The target is the DUF6915 domain-containing protein.

Target sequence: MTPWKHSESSVQKWGGEPEDYIEIHQWLDETKQYTGDWRHRAMRHHSAGVEWGIKKFGHAIVSSNGRKVPVKMILERHITEDCGFVPTPQDWLNTMTVQPWMLKVQKKSIEMKLVVE

Starting minibinder: SDEFDKKVAEALLKVMKVLVKQFIHVLTPEQKKFWQKILKEVEKDFGGKPSKEVDELMEMLEQ

Structure prediction before any mutation:
């Protein structure tokens, strides 16, 4: 979905205008313009990105209809629309972690145990 | 709190470090500048001080 489509979804959920939400959705998606594939979402589409967004935009916005909307909910709805759930940073790392076969070149300095967590 | 903010920033930079290492060979100069901008944004939003992790990644991207 585009940032504008996410903003329209926010209006359906909490009312107001798409312009009330677009800055938050643009911030989440701005990484797509500079990475070459689906992994661009690993930069911000996770629970640490939610906390980052809260720090950047505050805990709530006031929509043009006077409603207080938690920034956490806006961020999590966007990420869920893109990913189907809100991943953790570890969920992303588990898709990108160096595999054991990559480490065999350096095996004398590394004992590899594939324990996730 | 400062400790919570530190943990959030560390988690962000941990993921970004893996991404930079995987992508560094195919990033254009414009993409490297964008990555540098994003790393500075993390630093700014989480305390305004450079971290060792941010400095390391910035140096890699300047190649």
């Amino acid at each position: 979905m585009t940032p504008w489509k996410h903003s329209e979804s926010s209006v359906q959920k909490w009312g107001g205008e798409p312009e009330d939400y677009i800055e938050i959705h643009q911030w989440l998606d701005e990484t797509k313009q500079y990475t070459g594939d689906w992994r661009h979402r690993a930069m911000r589409h996770h629970s640490a990105g939610v906390e980052w967004g809260i720090k950047k935009f505050g805990h709530a916005i006031v929509s043009s209809n006077g409603r207080k909307v938690p920034v956490k909910m806006i961020l999590e709805r966007h990420i869920t629309e893109d990913c189907g759930f809100v991943p953790t940073p570890q969920d992303w790392l588990n898709t990108m972690t160096v595999q054991p076969w990559m480490l065999k070149v350096q095996k004398k300095s590394i004992e590899m145990k594939l324990v996730v967590e | 709190s400062d400790e919570f903010d530190k943990k959030v920033a560390e988690a962000l930079l941990k993921v970004m470090k893996v991404l930079v290492k995987q992508f560094i060979h195919v990033l254009t100069p414009e993409q490297k500048k964008f990555w540098q901008k994003i790393l500075k944004e993390v630093e700014k939003d989480f305390g305004g001080k450079p971290s060792k992790e941010v400095d390391e990644l910035m140096e890699m991207l300047e190649q």

All structures and binding effects here come from a computer model that predicts and scores the interface, and none is measured.

## Design 1: I38L

What happens when I38L is made in the binder's helix 2?

Result: The design is predicted to bind worse. Ile38 rests against target Met43, whereas leucine only grazes Met43 and the nearby Thr31, Arg44 and Trp52. Binder Glu41 also loses its contacts with target Trp27, Trp52 and Lys56. Moving the side chain's branch point may unsettle this stretch of helix. The starting design remains the running best.

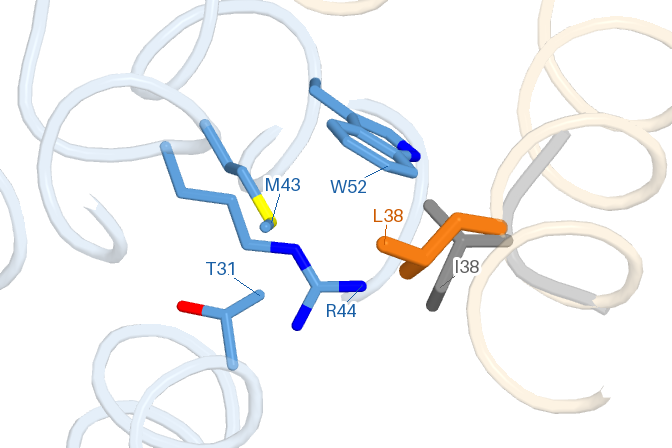
I38L near target Thr31, Met43, Arg44 and Trp52, with the old binder laid onto the new pose, the old side chain gray, the new one orange and target residues blue. Dashes in these pictures mark polar contacts in a single prediction; the text goes by what most predictions agree on, which may be fewer bonds.

## Design 2: V42L

How does V42L, in helix 2, compare with the running best?

Result: Predicted binding is improved. Valine and leucine both lie against target Trp52, but leucine reaches farther and probably covers the broad indole ring more effectively. Binder Leu12 also picks up a contact with target His46. V42L is carried forward.

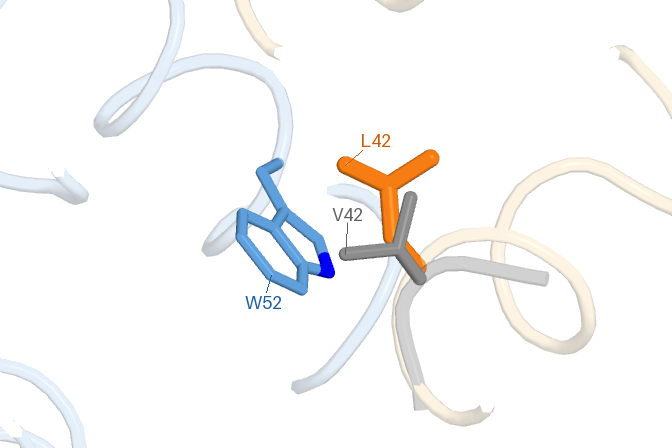
V42L beside target Trp52.

## Design 3: A11V and V15W

What do A11V and V15W do together in helix 1?

Result: This design is far inferior by the score. In the running best, Ala11 touches target Pro89, and Val15 sits among target Ala42, Pro89 and Leu93. The variant has no reliable pose, so its contacts cannot be read. Crowding is plausible, especially from tryptophan, but the edits are not tested separately. Both are dropped.

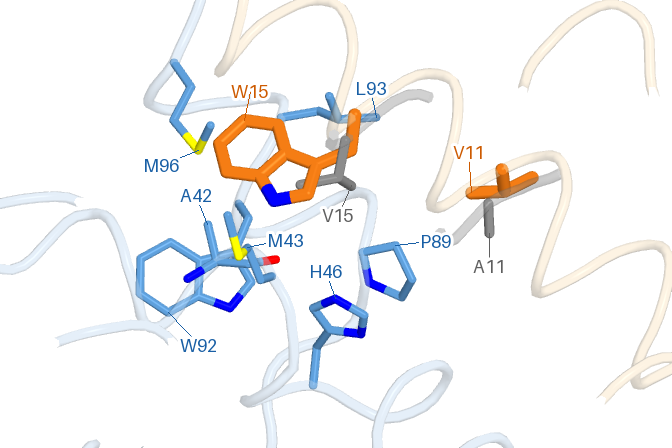
A11V and V15W laid onto the earlier pose, near target Ala42, Pro89, Trp92 and Leu93.

## Design 4: F34V

How does the binder fare with F34V in helix 2?

Result: Predicted binding is essentially unchanged. Phe34 spreads over target Glu30, Thr31 and Tyr34, while the smaller valine reaches only Tyr34. Binder Leu12 also leaves target His46. The ring's extra reach seems to add little here. The running best keeps Phe34.

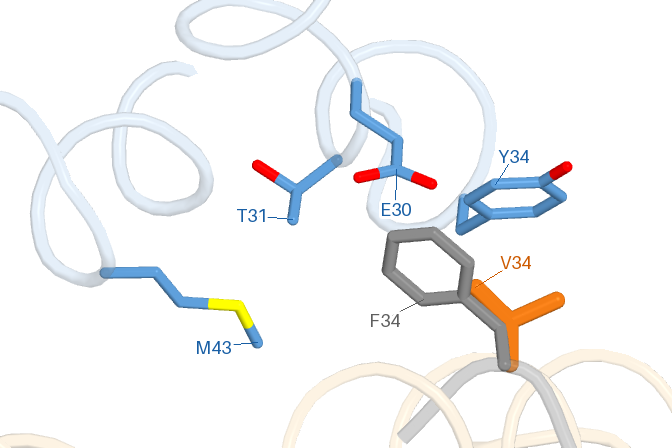
F34V near target Glu30, Thr31 and Tyr34.

## Design 5: H25Q and K37Y

What follows from H25Q, in the loop after helix 1, combined with K37Y in helix 2?

Result: The pair is predicted to bind much worse. Neither position has a consistent target contact before or after. Elsewhere, binder Leu12, Met16 and Glu41 lose contacts with target His46, Trp52 and Trp27, respectively. An indirect effect on the binder's shape is possible, but the contacts do not reveal the cause. Neither edit is kept.

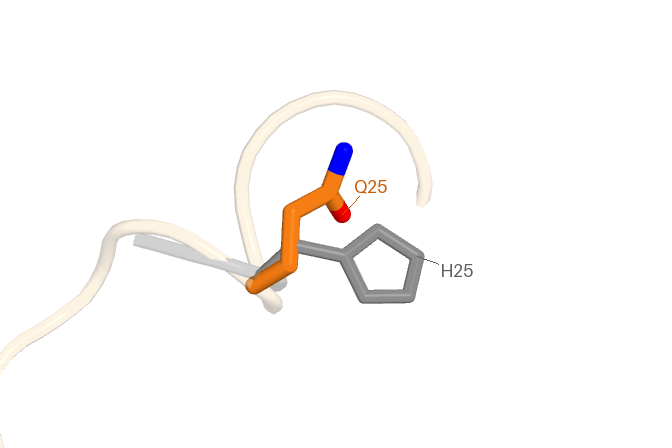
H25Q with the old binder laid onto the new pose and no target residue close enough to draw.

## Design 6: E41M and L42W

What is the effect of the neighboring helix 2 edits E41M and L42W?

Result: Predicted binding is sharply reduced. Although close to the like-charged target Glu30, binder Glu41 forms salt bridges with target Arg44 and Lys56, hydrogen-bonds to Trp27 and leans on Trp52. Methionine cannot supply those salt bridges, and tryptophan may be too bulky for Leu42's place against Trp52. With no dependable pose for the variant, both explanations remain inferences. The running best stands.

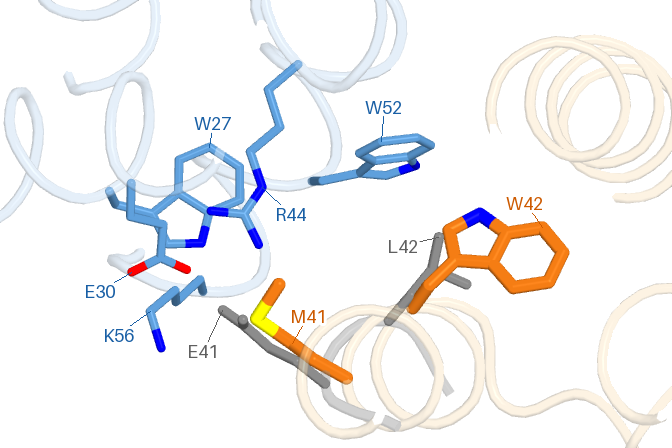
E41M and L42W near target Trp27, Arg44, Trp52 and Lys56.

## Design 7: V8I and W35M

How does the score respond to V8I in helix 1 with W35M in helix 2?

Result: The design is superior by the score. Ile8 keeps valine's contacts with target Ala48 and Glu51, with slightly more hydrocarbon to bury. Met35 retains tryptophan's contact with target Met43 and adds Tyr34. That tyrosine also gains a hydrogen bond to the backbone of binder Leu19 and packing from binder Leu27, while binder Leu12 loses target His46.

Flexible methionine may let the binder settle around the tyrosine, though either edit could account for the gain. Both join the running best.

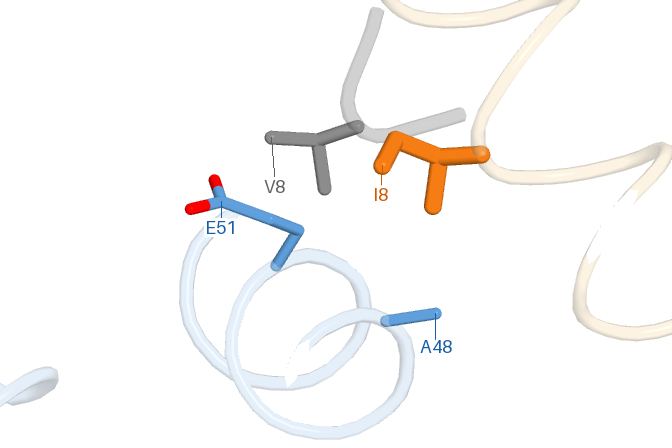
V8I beside target Ala48 and Glu51.

## Design 8: I8F and Q22Y

What happens with I8F and Q22Y, both in helix 1?

Result: This variant is predicted to bind far worse. Phe8 touches target Ala48 and Glu51 just as isoleucine does, and Tyr22 takes over glutamine's contact with target Met102. The rigid rings may fit less comfortably, but the unchanged partners leave the drop unexplained. Both edits are discarded.

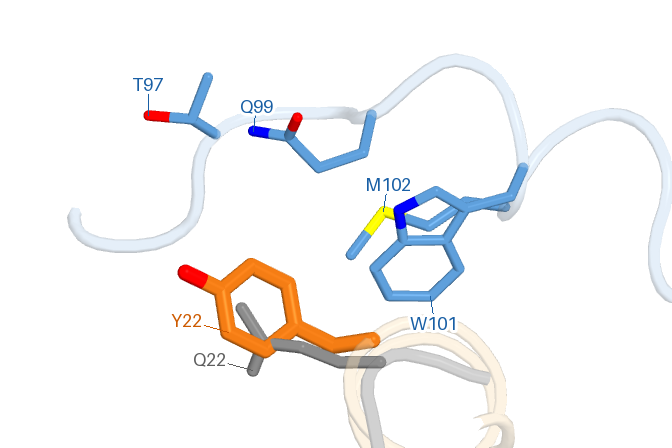
Q22Y near target Thr97, Gln99, Trp101 and Met102.

## Design 9: I24L

What does I24L do at the end of helix 1?

Result: The score shows no real change. Ile24 merely brushes target Trp101, and leucine has no lasting target contact. So marginal a contact is probably cheap to lose. The running best keeps Ile24.

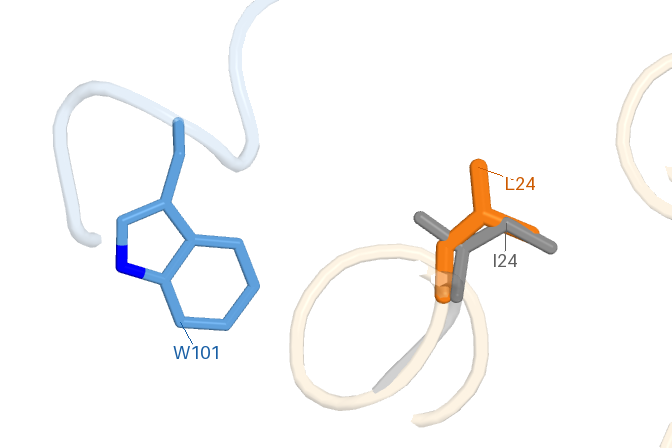
I24L near target Trp101.

## Design 10: V15I and F23D

How do V15I and F23D perform together in helix 1?

Result: The design is predicted to bind better. Ile15 keeps valine's contacts with target Ala42, Pro89 and Leu93 and extends to His46. Phe23 lies against target Tyr34, Thr35 and Arg39. Its replacement, aspartate, still touches Tyr34, now hydrogen-bonds to it, and forms a salt bridge with Arg39. Binder Gln22 trades its contact with target Met102 for a hydrogen bond to the backbone of Met96, while binder Val18 and Leu19 lose target Leu93 and Ala42, respectively.

A carboxylate suits a patch offering a hydroxyl and a positive charge, and isoleucine plausibly fills its hollow more fully. Their contributions cannot be separated, and both are carried forward.

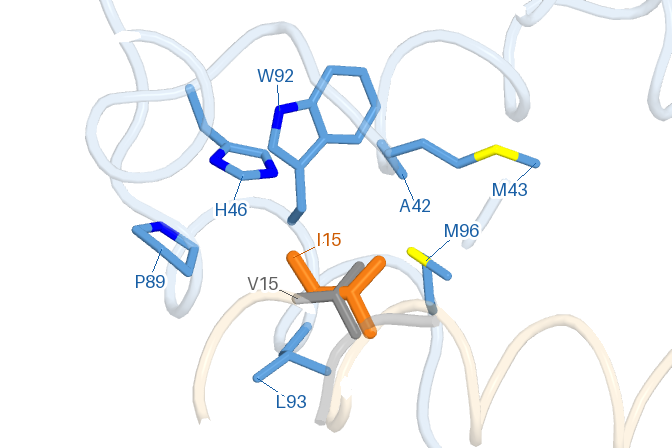
V15I among target Ala42, His46, Pro89 and Leu93.

## Design 11: K14E and E59S

What comes of K14E in helix 1 with E59S in helix 3?

Result: Predicted binding stays about level. Glu14 touches target Leu93 as lysine does, suggesting that this contact uses the side chain's hydrocarbon stem and cares little about its charge. Neither glutamate nor serine at position 59 engages the target consistently. The edits are not adopted.

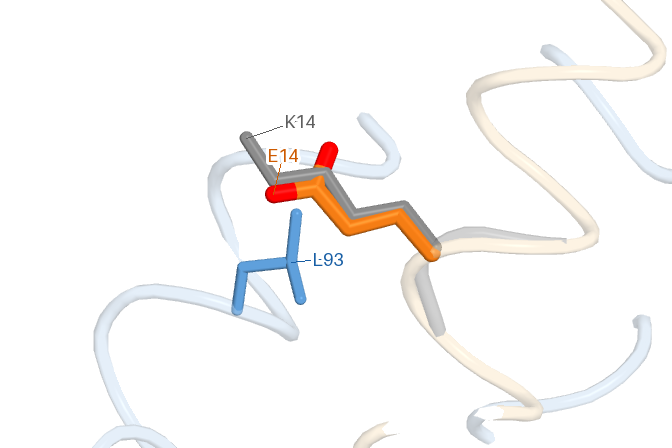
K14E beside target Leu93.

## Design 12: H25P

How does the loop edit H25P compare with the running best?

Result: The two are about equal by the score. Neither histidine nor proline holds a contact with the target, and the loop apparently accommodates proline's restricted backbone. His25 stays.

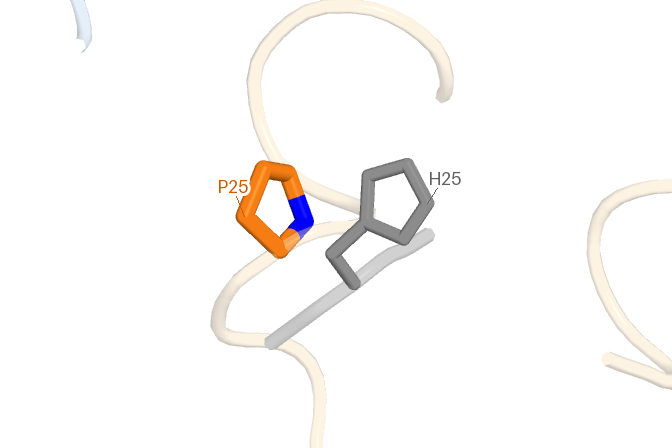
H25P, with no target residue close enough to draw.

## Design 13: I15L and L19F

What is the effect of I15L and L19F in helix 1?

Result: Predicted binding is reduced. Leu15 keeps target His46, Pro89 and Leu93 but loses Ala42. Phe19 preserves leucine's contacts with target Tyr34 and Met96, exchanging Met43 for Arg39 and Ala42. Binder Gln22 loses its hydrogen bond to the target Met96 backbone, and binder Asp23 no longer lies against Tyr34.

New contacts from binder Lys21 and Gln22 to target Trp101 and Met102 do not appear to compensate. The reshaped side chains may shift the end of the helix, though neither can be singled out. The running best keeps Ile15 and Leu19.

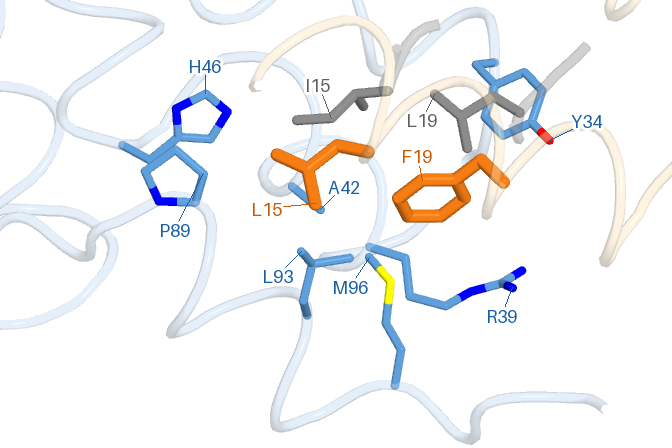
I15L and L19F near target Tyr34, Arg39, Ala42, His46 and Met96.

## Design 14: L12I and L27M

How does the binder fare with L12I in helix 1 and L27M in the following loop?

Result: The design is predicted to bind about as well as the running best. Ile12 keeps leucine's contacts with target Ala48 and Trp52, and Met27 keeps the one with target Tyr34. Binder Met16 and Leu19 let go of target Trp52 and Tyr34, while binder Ile15, Lys21 and Gln22 gain target Met96, Val98 and Arg39, respectively. These shifts seem to balance, and neither edit is kept.

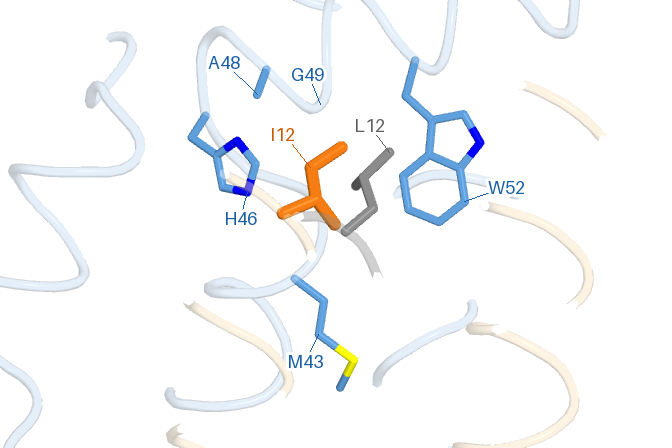
L12I near target His46, Ala48 and Trp52.

## Design 15: L19A and E41K

What happens when L19A in helix 1 accompanies E41K in helix 2?

Result: Predicted binding falls steeply. Leu19 nestles among target Tyr34, Met43 and Met96, a space alanine is too short to fill. Lysine at position 41 would put a positive charge where glutamate pairs with target Arg44 and Lys56. Either could be costly, but the model finds no convincing pose in which to check. Both edits are dropped.

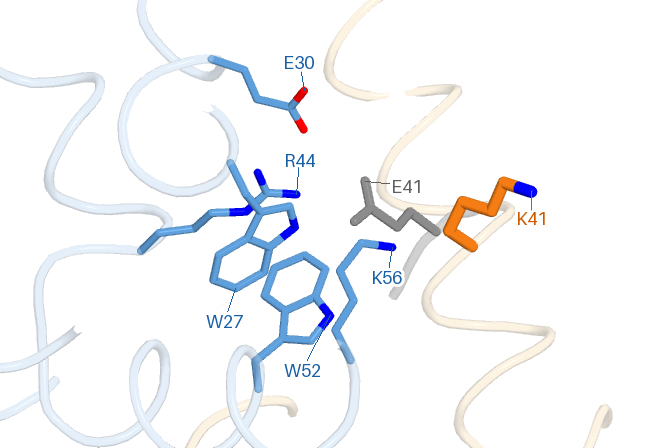
E41K laid onto the earlier pose, near target Trp27, Glu30, Arg44, Trp52 and Lys56.

## Design 16: I24L

What does I24L do now that the running best carries Ile15 and Asp23?

Result: Predicted binding is again practically unchanged. Here neither isoleucine nor leucine has a stable target contact, so the swap has little at the interface to affect. Ile24 remains.

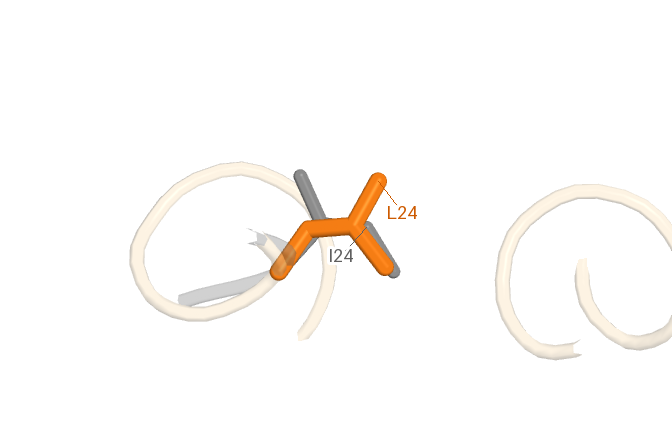
I24L, with no target residue near enough to show.

## Design 17: L12Y and F34A

What follows from L12Y in helix 1 with F34A in helix 2?

Result: The design is markedly inferior by the score. Tyr12 keeps leucine's partners, target Ala48 and Trp52, and adds Met43, Arg44, His46 and Gly49. Ala34 only skims target Tyr34, whereas phenylalanine covers it along with Glu30, Thr31 and Gln33. Binder Met16 and Asp23 also lose their packing on target Trp52 and Tyr34, respectively.

Tyr12 may be wedging into too small a space, so extra contacts need not mean a better fit. Valine's tolerance at position 34 in design 4 makes the tyrosine a suspect, but alanine could simply be too small. Neither edit is kept.

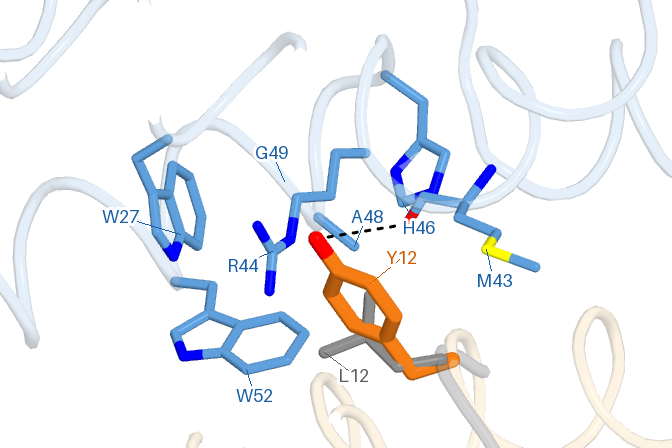
L12Y among target Met43, Arg44, His46, Ala48, Gly49 and Trp52.

## What the predictions favor

The overall best is design 10, which carries V8I, V15I, F23D, W35M and V42L and is predicted to bind far better than the starting design.

Final sequence: SDEFDKKIAEALLKIMKVLVKQDIHVLTPEQKKFMQKILKELEKDFGGKPSKEVDELMEMLEQ

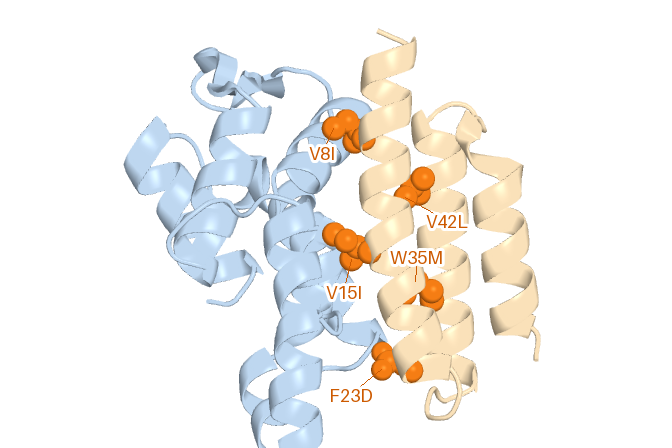
The final complex, with the target pale blue, the binder pale orange and side chains that differ from the start as orange spheres.

The predictions favor medium-sized hydrophobic side chains across the interface. In binder helix 1, Ile8 meets target Ala48 and Glu51, leucine or isoleucine at 12 meets Ala48 and Trp52, Ile15 sits among Ala42, His46, Pro89 and Leu93, and Leu19 covers Tyr34, Met43 and Met96. In helix 2, Met35 joins target Tyr34 and Met43, and Leu42 lies on Trp52. Single edits support leucine over valine at 42 and isoleucine over leucine at 38, while the other preferences rest on paired edits.

Acidic side chains suit the target's positive charges. Binder Asp23 pairs with target Arg39, and Glu41 with Arg44 and Lys56. Binder Asp5 and Asp45, never varied, pair with target Lys55 and Lys56, respectively. Binder positions 14, 24, 27 and 59 appear tolerant of the replacements tried, as does 34 of valine and 25 of proline.

The predictions argue against new aromatic rings at binder positions 8, 12, 15, 19, 22, 37 and 42, against alanine at 19 or 34, and against removing the acid at 41. Each of these comes with a second edit, so they are cautions with no individual cause established.